The target was the UPF0738 protein BMMGA3_04595 from Bacillales.

Target sequence: MEVDDNMKQKIHIQSAQIKENQLLLETESPISDLKAVGQILVDSDNFSFIYLTENKDDYTYIVLSESCWAQLREALDTEIPAYLVGQGETLELINFHNELRYLIENIKGNSNYGEEMVEKVENTF

Starting minibinder, the first template: SAELEREVREILKKYSDDPNPPEGLKKAFKEIARKHGDELTAEAVRMILLLTFQFFPDIDVTHVISQYYLSFPPTLPPLLLREITREARAEVQ

All structures and effects on binding described here were computed, so they are plausible estimates rather than measurements.

## Mutant 1: Asp60 and Pro78

Binder aspartate 60 was changed to asparagine, and proline 78 to tryptophan. From a loop, Asp60 had hydrogen-bonded to target Asn106, Asn110 and Asn112, while Pro78 in helix 5 lay against target Val37 and Tyr59. Grafting both changes onto the template greatly loosened its predicted grip. The mutant could not be placed reliably, and either the lost charge or the added bulk could have been responsible.

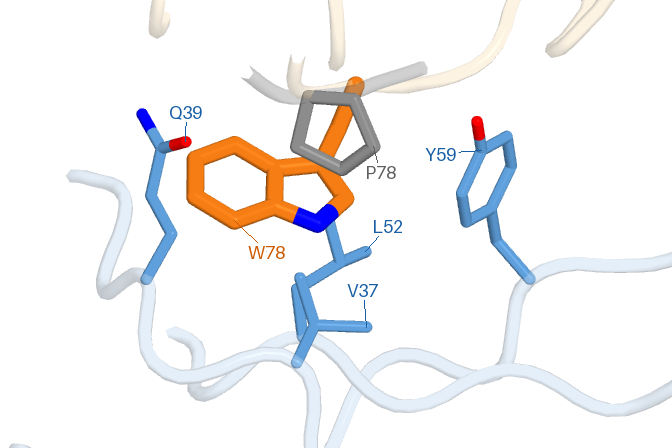
Proline 78 to tryptophan, with the old side chain gray, the new one orange, and target Val37, Gln39, Leu52 and Tyr59 blue. In every panel, a dashed line is a polar contact in that particular model; some don't hold up in repeat predictions, and the text doesn't count them.

## Mutant 2: Thr52

Binder threonine 52, in helix 3 and without lasting target contact, was changed to valine. One would expect this mutant to bind about as tightly as the template. Val52 also stayed off the interface, which probably explained the tolerance. The change was not kept.

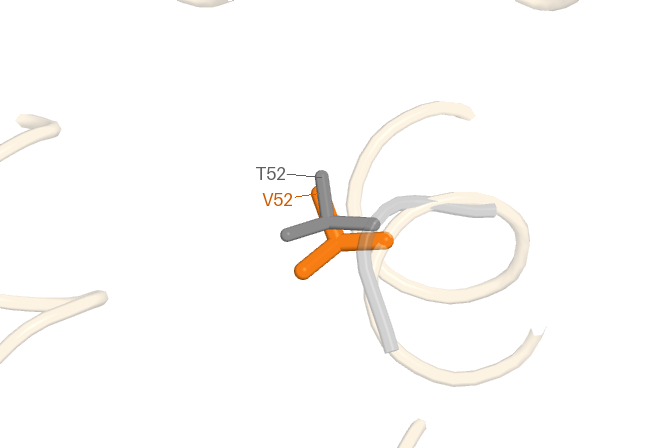
Threonine 52 to valine, with no target residue near enough to draw.

## Mutant 3: Ser66 and Arg82

Binder serine 66 was changed to aspartate, and arginine 82 to leucine. Ser66 in helix 4 had hydrogen-bonded to the backbone of target Val42, while Arg82 in helix 5 touched target Gln39 and formed a salt bridge with Glu99. The pair was predicted to destabilize binding. Asp66 kept the bond and met target Leu41, but Leu82 only grazed Gln39. Losing the salt bridge or putting charge beside nonpolar residues could have explained the decline.

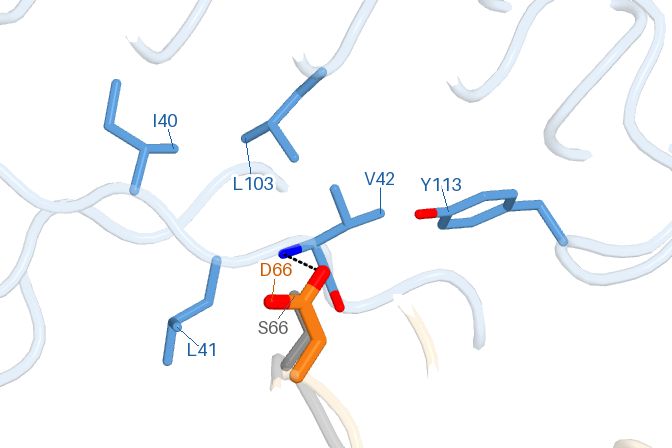
Serine 66 to aspartate, beside target Ile40, Leu41, Val42, Leu103 and Tyr113.

## Mutant 4: Ser66 and Tyr69

In binder helix 4, serine 66 was changed to alanine, and tyrosine 69 to asparagine. The serine had bonded to target Val42, and the tyrosine rested against target Leu41, Leu52 and Tyr59. Together the changes sharply weakened the template's modelled hold. No dependable complex emerged, so blaming the missing serine hydroxyl or the shorter side chain at 69 remained conjecture.

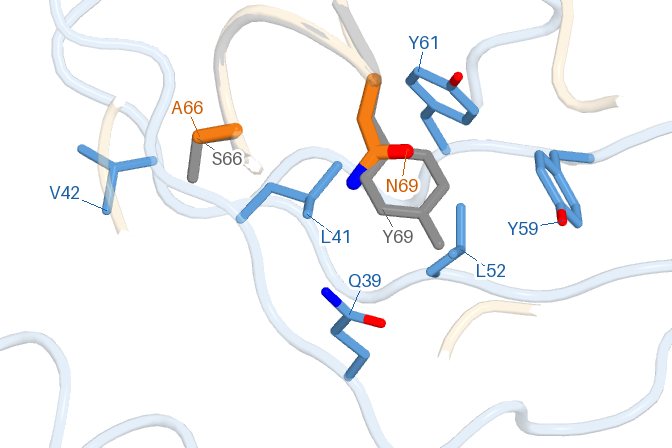
Tyrosine 69 to asparagine and serine 66 to alanine, overlaid on the template's pose near target Leu41, Val42, Leu52 and Tyr59.

## Mutant 5: Leu70

Binder leucine 70, which leaned from helix 4 against target Asp43, was changed to histidine. Much weaker binding than the template's would be expected of this mutant. Its position on the target was uncertain, but the single change suggested that a polar ring was a poor substitute for an aliphatic side chain here.

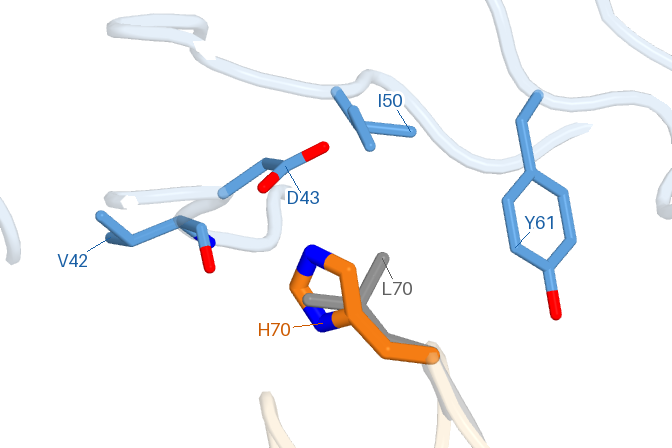
Leucine 70 to histidine, overlaid on the template's pose near target Val42, Asp43, Ile50 and Tyr61.

## Mutant 6: Arg34 and Ser66

Binder arginine 34 was changed to alanine, and serine 66 to glutamate. Arg34 in helix 2 had no regular target partner, whereas Ser66 bonded to target Val42. The computed verdict was strongly destabilizing for binding. Ala34 remained unengaged. Glu66 pressed against target Leu41 and Val42 and hydrogen-bonded to Tyr113, but lost the bond to the Val42 backbone. A long, charged side chain probably fitted this site badly.

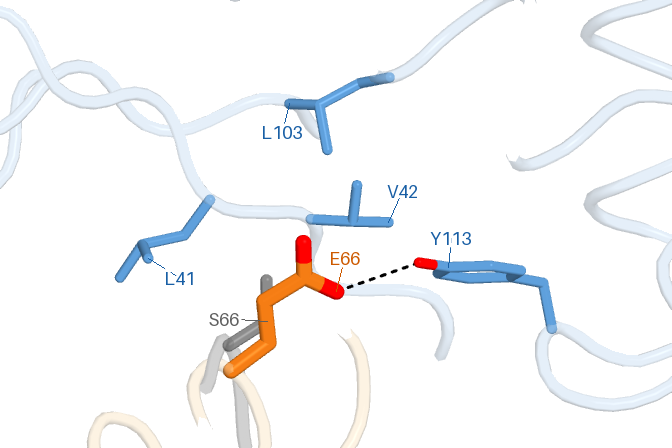
Serine 66 to glutamate, among target Leu41, Val42, Leu103 and Tyr113.

## Mutant 7: Tyr69 and Phe72

Binder tyrosine 69 was changed to phenylalanine, and phenylalanine 72 to aspartate. Tyr69 had covered target Leu41, Leu52 and Tyr59, and the loop backbone at Phe72 hydrogen-bonded to target Lys8. Introducing the pair greatly slackened the template's predicted grip. Without a trustworthy bound structure, the loss of a hydroxyl could not be separated from the arrival of a charge in the loop.

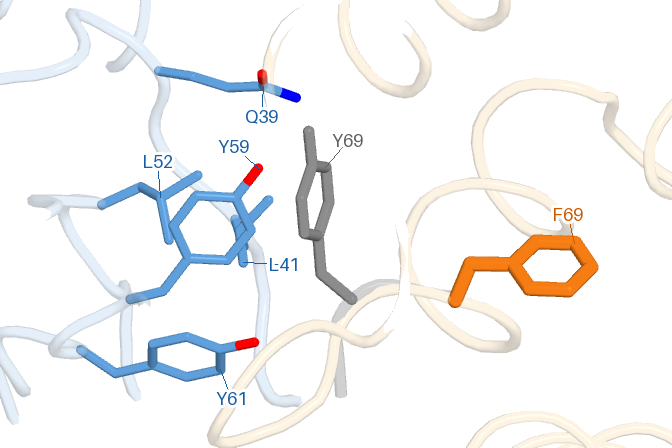
Tyrosine 69 to phenylalanine, overlaid on the template's pose near target Leu41, Leu52, Tyr59 and Tyr61.

## Mutant 8: Asp58 and Phe72

In the binder's loops, aspartate 58 was changed to leucine, and phenylalanine 72 to tyrosine. Only Phe72 had engaged the target, through its backbone bond to Lys8. One would expect this mutant to bind more weakly than the template. Leu58 found no partner, Tyr72 merely brushed Lys8, and binder Tyr69 lost contact with target Tyr59. The added hydroxyl may have disturbed the loop, although Leu58 could also have contributed.

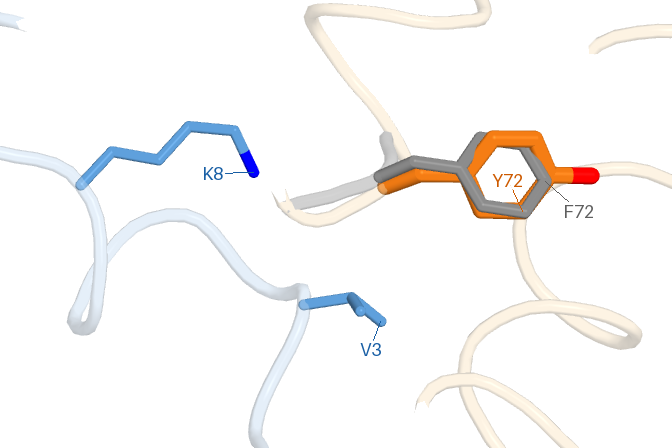
Phenylalanine 72 to tyrosine, near target Val3 and Lys8.

## Mutant 9: Pro22 and Asp60

Binder proline 22 was changed to valine, and aspartate 60 to arginine. Pro22 in helix 2 had touched target Asn112, while Asp60 bonded to target Asn106, Asn110 and Asn112. The prediction classed the pair as destabilizing for binding. Val22 still touched Asn112, but Arg60 retained only Asn106. The binder shifted: its Thr62 lost a hydrogen bond to target Tyr102, and its Arg82 exchanged target Glu99 for Glu54. A long cation seemed ill suited to the asparagine cluster.

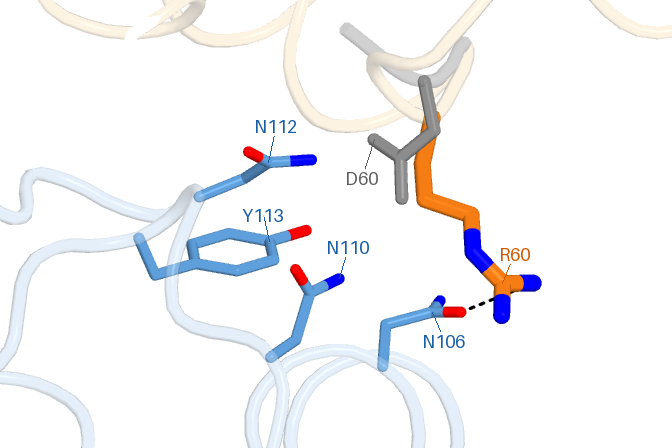
Aspartate 60 to arginine, facing target Asn106, Asn110, Asn112 and Tyr113.

## Mutant 10: Phe55

Binder phenylalanine 55, in helix 3 and outside the interface, was changed to leucine. Placing this change on the template left its predicted grip essentially unchanged. Leu55 likewise made no persistent target contact and presumably served as an adequate hydrophobic substitute. It was not carried forward.

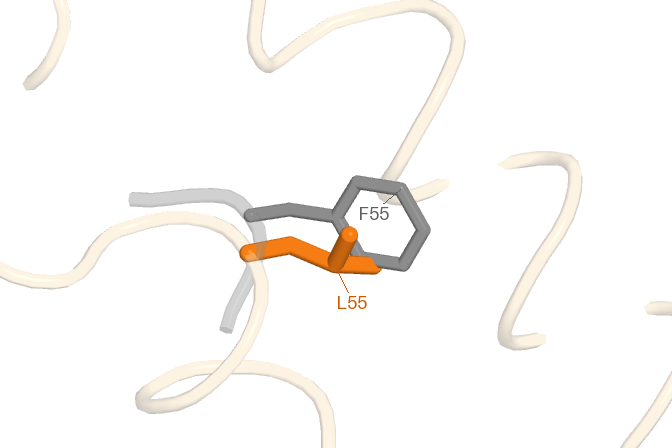
Phenylalanine 55 to leucine, with no target residue close enough to show.

## Mutant 11: His63

Binder histidine 63, in helix 4 against target Tyr113, was changed to alanine. This mutant would be expected to bind roughly as well as the template. Ala63 still reached Tyr113, although binder Asp60 lost its bond to target Asn110. The imidazole ring appeared dispensable, but the template was retained.

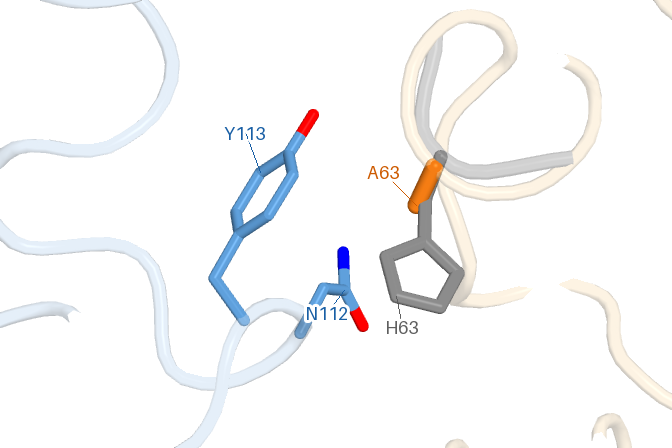
Histidine 63 to alanine, beside target Asn112 and Tyr113.

## Mutant 12: Ser71

Binder serine 71, in helix 4 and only skimming target Lys8, was changed to threonine. The modelled effect was stabilizing for binding, and the mutant became the template. Thr71 touched Lys8 just as lightly, so the contacts did not explain the gain.

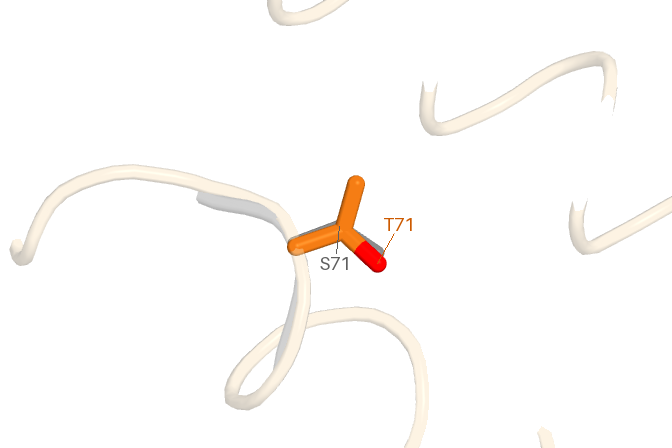
Serine 71 to threonine, with no target residue within drawing range.

## Mutant 13: Leu70 and Pro74

Binder leucine 70 was changed to glutamine, and proline 74 to arginine. Leu70 had rested on target Asp43 and bonded through its backbone to Asn6, while Pro74 in the following loop touched target Tyr59. Grafting these onto the template severely loosened its computed hold. Gln70 kept Asp43 and traded the Asn6 bond for bonds to target Lys8 and Val42, and Arg74 lay against target Asp58 and Tyr59. The new polar contacts apparently could not compensate for losing leucine's nonpolar surface, proline's rigidity, or both.

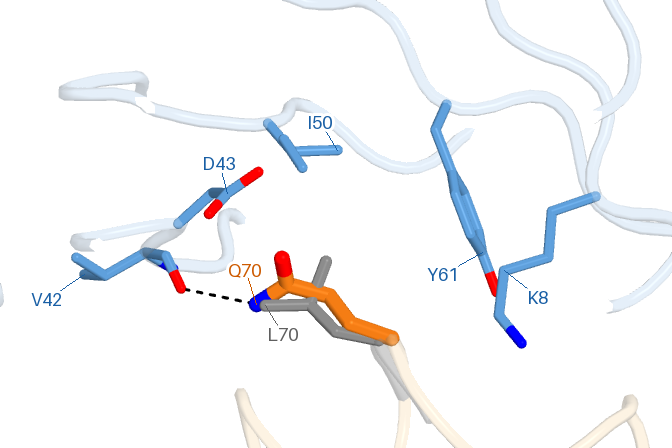
Leucine 70 to glutamine, among target Lys8, Val42, Asp43, Ile50 and Tyr61.

## Mutant 14: Thr62 and Phe72

Binder threonine 62 was changed to aspartate, and phenylalanine 72 to methionine. Thr62 in helix 4 had touched and hydrogen-bonded to target Tyr102, and the Phe72 backbone bonded to target Lys8. One would expect tighter binding from this mutant, which became the template. Both new residues preserved those contacts, and binder Asp60 and His63 engaged target Tyr113 further. A carboxylate may have accepted the Tyr102 hydroxyl's bond more readily, or flexible methionine may have suited the loop; neither change was tested alone.

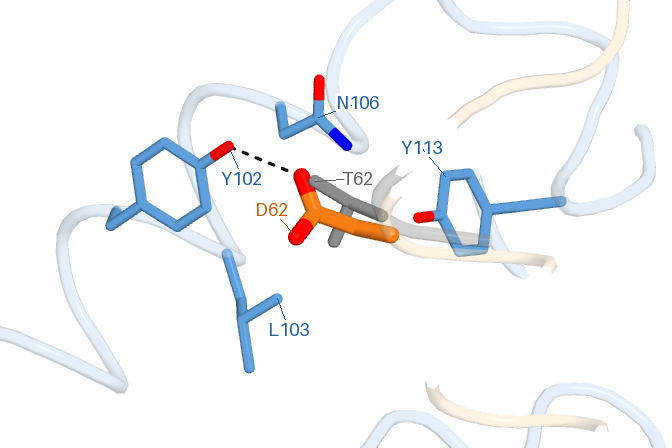
Threonine 62 to aspartate, near target Tyr102, Leu103, Asn106 and Tyr113.

## Mutant 15: Lys26 and Asp60

Binder lysine 26 was changed to alanine, and aspartate 60 to glycine. Lys26 in helix 2 had formed a salt bridge with target Asp45, and Asp60 bonded to target Asn106, Asn110, Asn112 and Tyr113. The predicted verdict was a large destabilization of binding. Neither replacement maintained target contact, and binder Asp62 moved its hydrogen bond from target Tyr102 to Tyr113. Stripping away these polar anchors was the likely cause, in unknown proportions.

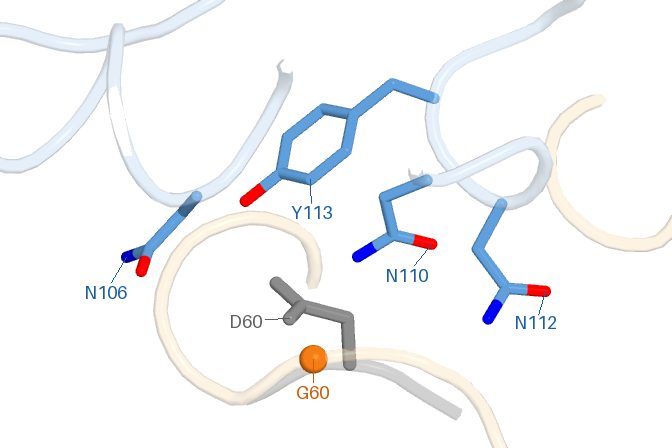
Aspartate 60 to glycine, opposite target Asn106, Asn110, Asn112 and Tyr113.

## Mutant 16: His63 and Tyr69

Binder histidine 63 was changed to phenylalanine, and tyrosine 69 to glutamine. His63 had contacted target Tyr113, while Tyr69 covered target Leu41, Leu52 and Tyr59 and bonded through its backbone to Lys8 and Tyr61. Adding both changes improved the template's predicted grip, and they were kept. Phe63 lay against target Asn112 as well as Tyr113. Gln69 retained Leu41 and Tyr61 and gained a hydrogen bond to target Gln39. Broader aromatic packing, the new amide bond, or both may have outweighed the lost tyrosine contacts.

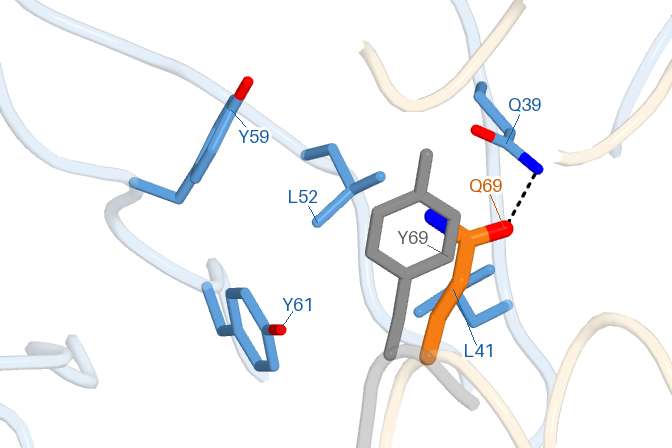
Tyrosine 69 to glutamine, among target Gln39, Leu41, Leu52, Tyr59 and Tyr61.

## What the predictions favored

Mutant 16 ranked best overall, with far better predicted binding than the start. It carried threonine 62 to aspartate, histidine 63 to phenylalanine, tyrosine 69 to glutamine, serine 71 to threonine and phenylalanine 72 to methionine.

Final sequence: SAELEREVREILKKYSDDPNPPEGLKKAFKEIARKHGDELTAEAVRMILLLTFQFFPDIDVDFVISQYQLTMPPTLPPLLLREITREARAEVQ

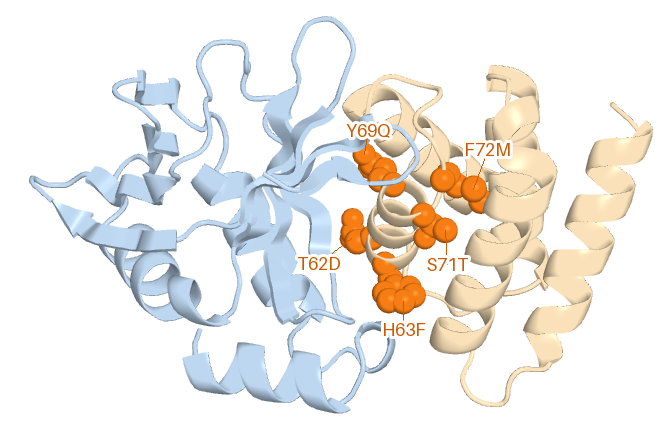
The final complex, with the target pale blue, the binder pale orange and side chains that differ from the start as orange spheres.

Binder helix 4 and its flanking loops carried most of the modelled interface. At one end, the predictions favored aspartate at 60 for the target's asparagine cluster, a short hydrogen-bonding side chain at 62 for target Tyr102, and phenylalanine at 63 against target Asn112 and Tyr113. Further along, they favored a small hydroxyl at 66 for the backbone of target Val42, glutamine at 69 reaching target Gln39, leucine at 70 against target Leu41, Asp43 and Tyr61, threonine at 71, and a nonpolar residue at 72. Around this core, binder Lys26 and Arg82 paired with target Asp45 and Glu99, and binder Pro74 and Pro78 rested on target Tyr59.

The predictions argued against replacing binder Asp60 or Ser66, putting polar side chains at 70 or 72, and giving up those salt bridges or prolines. Of these preferences, only leucine over histidine at 70 and threonine over serine at 71 rested on single changes; the rest were inferred from pairs.